# Reviewing a nanobody interface with bacterioferritin

The starting design is a 126-residue nanobody modelled against a largely helical surface of bacterioferritin, a bacterial iron-storage protein.

Target: MRGNEAIIAYLNRYLAFELTGIKQYLLHSRSAADQGFSRLAEVQLEYSREEATHAARIMDRILFLEGVPTLVDMHPVELGQDALQQLGHDQRLVTEAIALLREGIAACEQVADFVSRDFLREMLDDEERHSHWIATQLDLAAKIGRQNYLQSQV

Starting nanobody: EVQLVESGGGLVQPGGSLRLSCAASGRTDGIFIMAWFRQAPGQEREFVAGIVMRDGITLYADSVRGRFTNSRDNSKNTLYLQMNSLRAEDTAVYYCAAIVRRRIPGYPGWYYEIYWGQGTLVTVSS

Numbering runs sequentially along each chain, without an antibody scheme. The binder's CDR3 lies along target Arg129 to Lys143 and reaches Glu46 and Tyr47. Its CDR1, CDR2 and framework cover target Lys143 to Ser152, while binder Arg54 and Arg101 sit near the like-charged target Arg39.

All structures and effects on binding are computed predictions, not measurements. Each mutant is compared with the reference, the best design so far, which is initially the starting nanobody. All edits are on the binder.

## F32Y + I57N + P108S

This mutant is predicted to be damaging. In CDR1, Tyr32 adds hydrogen bonds to target Ser152 and Gln153. However, Asn57 in CDR2 only grazes target Gln151, and Ser108 in CDR3 loses proline's contact with target Tyr47. Binder Tyr111 also loses its bond to the target Arg129 backbone. Lost packing may outweigh the new polar contacts.

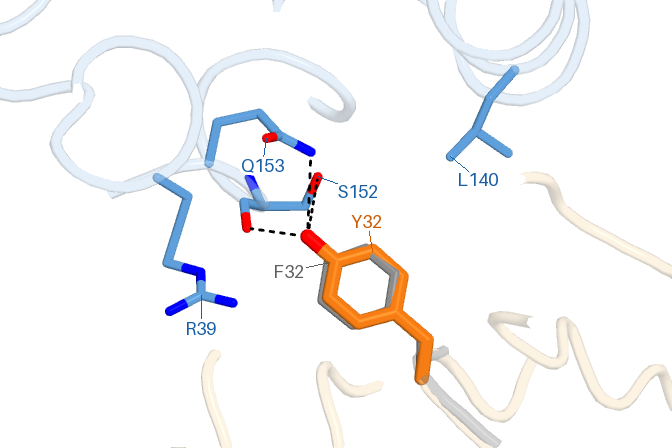
F32Y beside target Arg39, Leu140, Ser152 and Gln153, with the old side chain gray, the new one orange and target residues blue. Each close-up shows one of several predicted models, with close polar atoms joined by dashes; the description keeps to bonds found in a majority of the models.

## F32L + R54Y + L59G

The combination is predicted to be severely damaging. No reliable pose emerges, so only the old contacts offer clues: Phe32 rests on target Ser152, and CDR2's Arg54 on Arg39 and Leu59 on Asn148 and Gln151. Glycine removes that last side chain entirely, a plausible contributor.

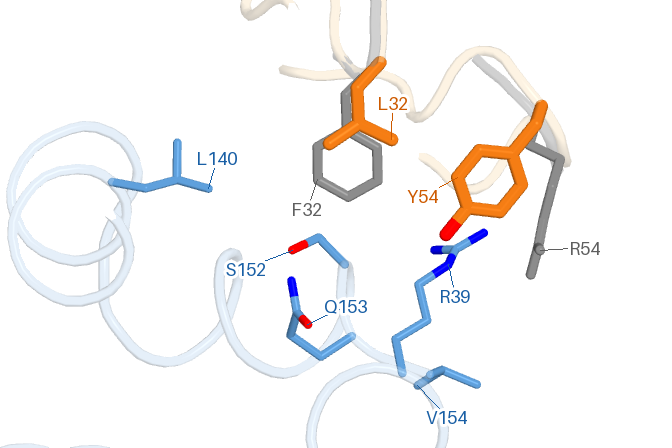
R54Y and F32L near target Arg39, Ser152 and Val154, with the mutant overlaid on the reference pose.

## I33Y + Y107K

Together these edits are predicted to be highly damaging, leaving the pose uncertain. CDR1's Ile33 only brushes target Ile144 and Ser152, but tyrosine might crowd the loop. In CDR3, lysine would put a positive charge where Tyr107 packs against target Arg129.

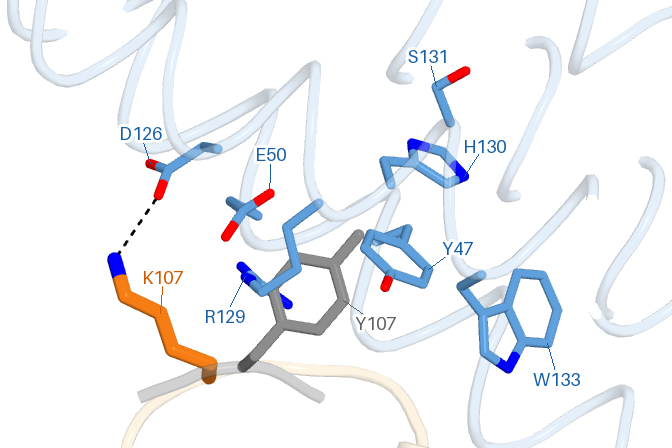
Y107K among target Tyr47, Asp126, Arg129 and Trp133.

## R54Q + L59N

This CDR2 pair is also predicted to be severely damaging, with no dependable pose. Removing a like charge near target Arg39 looks helpful on paper, but asparagine may poorly replace Leu59's nonpolar packing against target Asn148 and Gln151.

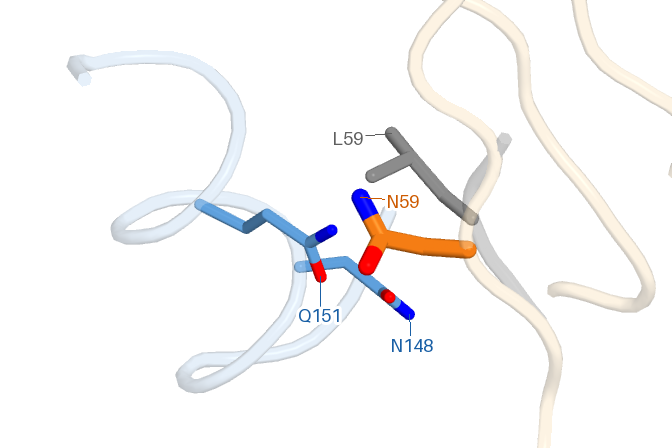
L59N near target Asn148 and Gln151, with the mutant placed on the reference pose.

## Y107H + Y111F

These CDR3 edits are predicted to be advantageous and are carried forward. His107 keeps the packing on target Arg129 and adds a hydrogen bond to Asp126. Phe111 gives up the bond to the Arg129 backbone and packs on target His132 and Thr136, while binder Ile104 gains contact with His132 and Trp133. The loop seems to settle into a better fit, though neither edit is tested alone.

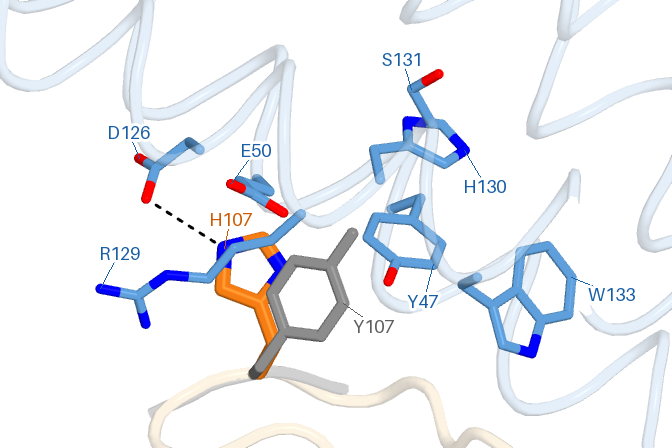
Y107H with target Asp126, Arg129 and Trp133.

## G106A + Y112F

The prediction for this CDR3 pair is damaging. Ala106 makes no lasting contact, where glycine grazes target Arg129. Tyr112 packs on target Thr136, Gln137 and Leu140 and hydrogen-bonds to Gln137, whereas Phe112 retains only Leu140. Reduced contact or a stiffer loop could be responsible.

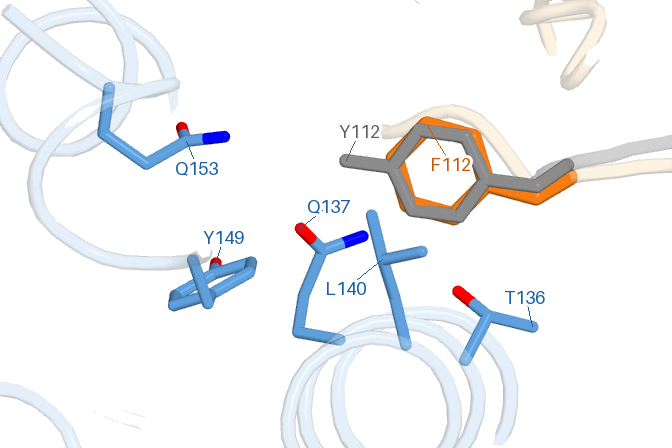
Y112F beside target Thr136, Gln137 and Leu140.

## F32V + L59F + I104L

This mutant is predicted to be damaging, and it docks differently. Val32 moves from target Ser152 to Asp118, and Phe59 from target Asn148 and Gln151 to Glu109 and Phe114. CDR3's Leu104 loses isoleucine's contacts with target Arg129, His132 and Trp133. Side-chain shape appears to matter even when every replacement is hydrophobic.

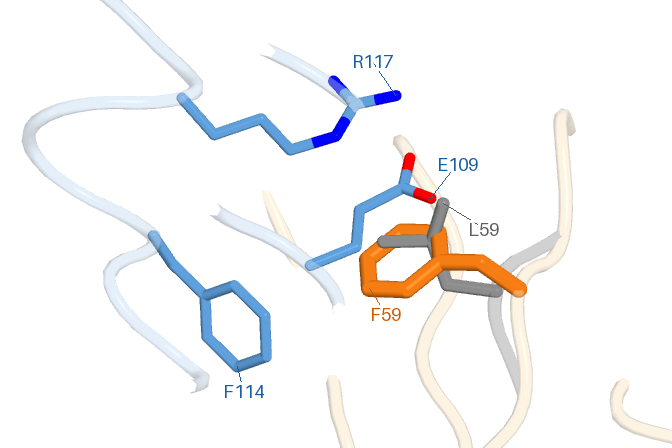
L59F near target Glu109, Phe114 and Arg117, with the reference binder overlaid on the new pose.

## F32D + L59A

These edits are predicted to be strongly damaging. Asp32 forms a salt bridge with target Arg39 but gives up the ring's packing on Ser152. Ala59 touches target Gln147 and Asn148 but loses Gln151, and binder Tyr60 loses its backbone bond to Asn148. One charge pair apparently cannot compensate for shrinking both hydrophobic side chains.

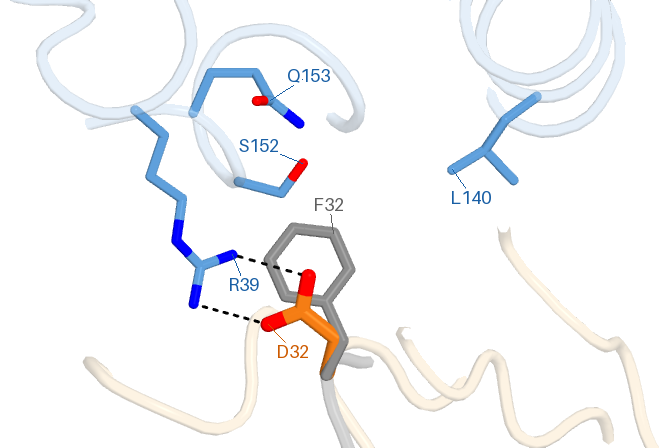
F32D with target Arg39, Leu140 and Ser152.

## R101S + Y112H

This CDR3 pair is predicted to be tolerated, ranking about level, so the reference stays. Ser101 removes a like charge near target Arg39. His112 loses Gln137 but keeps target Thr136 and Leu140. Either both edits matter little or their effects cancel, and the Gln137 hydrogen bond appears dispensable.

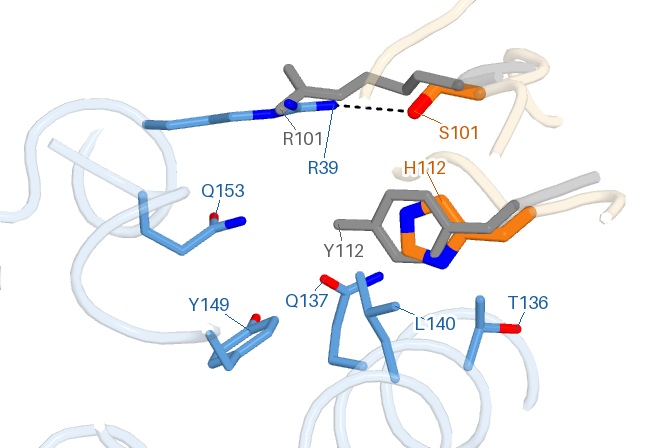
Y112H and R101S near target Arg39, Thr136, Gln137 and Leu140.

## I33F + L59F + Y112I

Here the edits are predicted to be very damaging, and no trustworthy pose results. Rings replace Ile33, near target Ile144 and Ser152, and Leu59, on Asn148 and Gln151. Isoleucine replaces the ring lying across target Thr136, Gln137 and Leu140. Poor shape matching is plausible, but its source is unresolved.

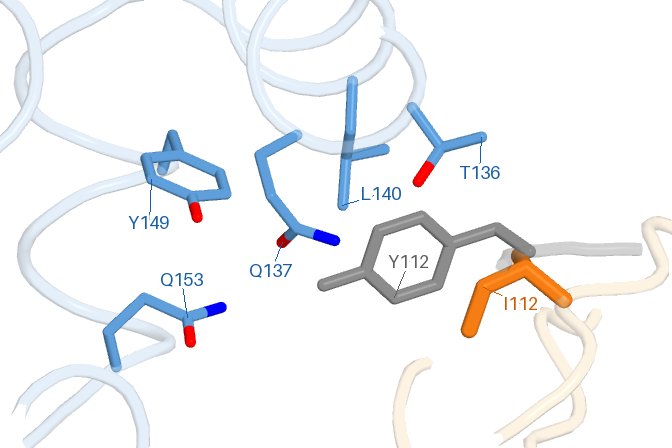
Y112I near target Thr136, Gln137 and Leu140, with the mutant superimposed on the reference pose.

## I114Y

This single CDR3 edit is predicted to be advantageous and joins the reference. Ile114 packs only on target Lys143. Tyrosine keeps that contact, reaches Leu140 and hydrogen-bonds to Asp139, while binder Phe37 regains contact with Lys143. A long ring with a polar tip seems well suited to nonpolar surface bordered by a carboxylate.

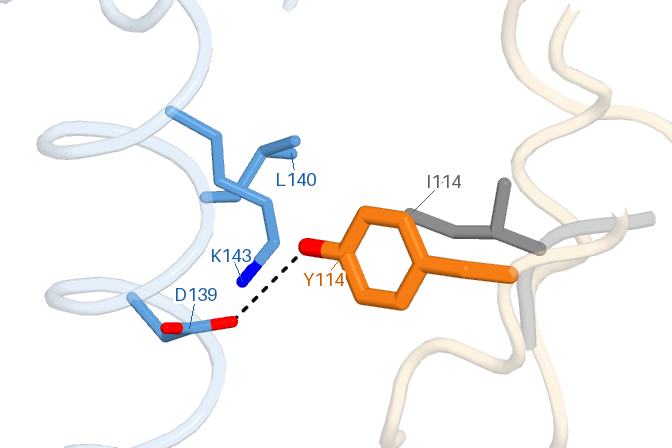
I114Y against target Asp139, Leu140 and Lys143.

## R54W + F111Y + Y112H

The mutant is predicted to be damaging. Trp54 packs on target Arg39, where arginine now only brushes Val154. Tyr111 loses target Thr136, His112 loses Gln137, and binder Ile104 leaves His132 and Trp133, despite new loop contacts with target Tyr47. Since His112 is tolerated alongside R101S, suspicion leans toward the other edits.

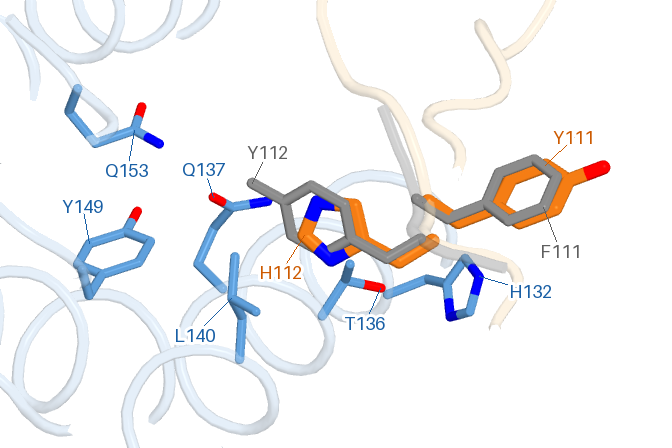
Y112H and F111Y beside target His132, Thr136, Gln137 and Leu140.

## P105Y + P108W + W110V

This CDR3 set is predicted to be damaging. Tyr105 gains a backbone bond to target Arg129, and Trp108 adds Glu50 to the contacts with Glu46 and Tyr47. Trp110, however, spans target Arg39, Val43 and Trp133, and valine makes only glancing contact. That loss is a likely cost, though removing the prolines could also loosen the loop.

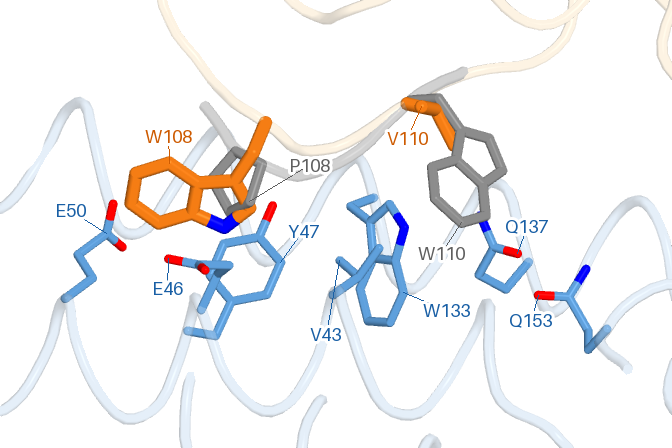
P108W and W110V near target Val43, Glu46, Tyr47, Glu50 and Trp133.

## I33S + I99Q + Y114H

The trio is predicted to be severely damaging, with the pose unresolved. Polar residues replace Ile33 and CDR3's Ile99, which rests on target Leu140. Histidine may also fall short of Tyr114's reach to target Asp139. Weakened cover around Leu140 is one possible explanation.

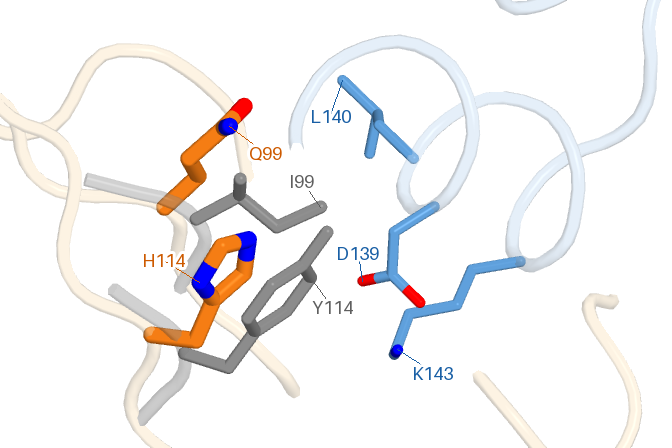
Y114H and I99Q near target Asp139, Leu140 and Lys143, with the mutant laid over the reference pose.

## R101T + P108I + G109D

These CDR3 edits are predicted to be advantageous and are kept. Thr101 removes a like charge near target Arg39 without making steady contact. Ile108 keeps target Glu46 and trades Tyr47 for Glu42 and Val43. Where glycine hardly touches, Asp109 forms a salt bridge with target Arg129, hydrogen-bonds to Tyr47 and packs on Trp133. Binder Trp110 gains target Leu40 and Tyr112 bonds to Thr136 and Gln153, while Ile104 loses its contacts. Better charge matching and packing probably contribute, but no edit is isolated.

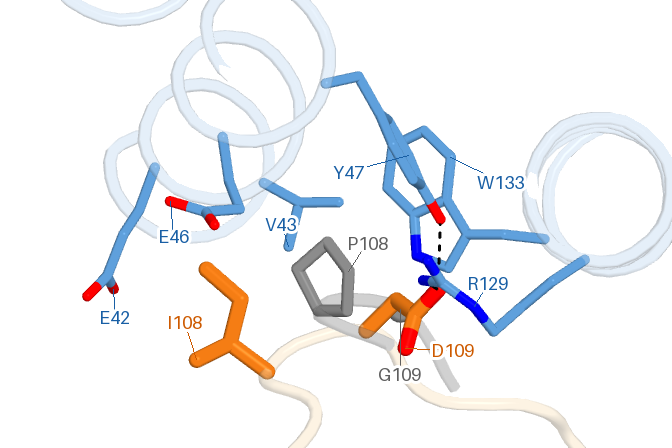
G109D and P108I among target Glu42, Val43, Glu46, Tyr47, Arg129 and Trp133.

## What the target favors

The best design carries R101T + Y107H + P108I + G109D + Y111F + I114Y. It ranks far above the start, with a confidently predicted interface.

Final nanobody: EVQLVESGGGLVQPGGSLRLSCAASGRTDGIFIMAWFRQAPGQEREFVAGIVMRDGITLYADSVRGRFTNSRDNSKNTLYLQMNSLRAEDTAVYYCAAIVTRRIPGHIDWFYEYYWGQGTLVTVSS

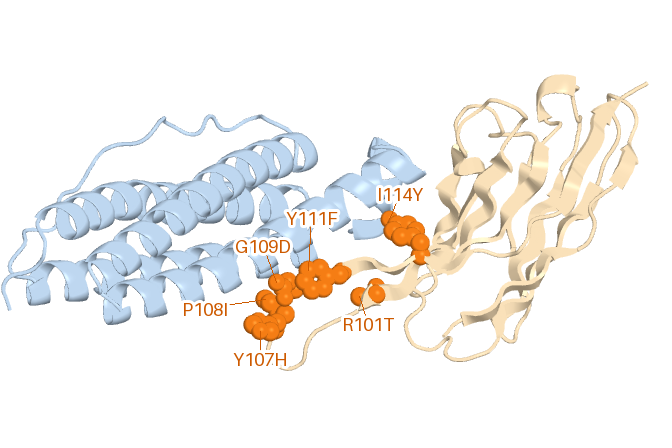
The whole final complex, with the target pale blue, the binder pale orange and side chains that differ from the start as orange spheres.

The predictions favor an aromatic-rich CDR3: Trp110 across target Arg39, Leu40, Val43 and Trp133, Phe111 on His132 and Thr136, and Tyr112 on Thr136 and Leu140. Tyrosine at binder position 114, bridging target Asp139, Leu140 and Lys143, is the only gain isolated to one edit. With less certainty, they favor an acid at 109 and histidine at 107 beside target Arg129, a branched hydrophobe at 108 near Val43, and a small neutral residue at 101.

They also favor keeping binder Phe32, Ile33, Leu59 and Ile99, with framework Phe37 and Phe47, over the target stretch from Leu140 to Ser152. Every mutant altering 32, 33, 59 or 99 fares worse, although always with other edits present. The changes to avoid, on these predictions, are shrinking Trp110, placing positive charge beside target Arg129, and trading established packing for an isolated hydrogen bond or salt bridge.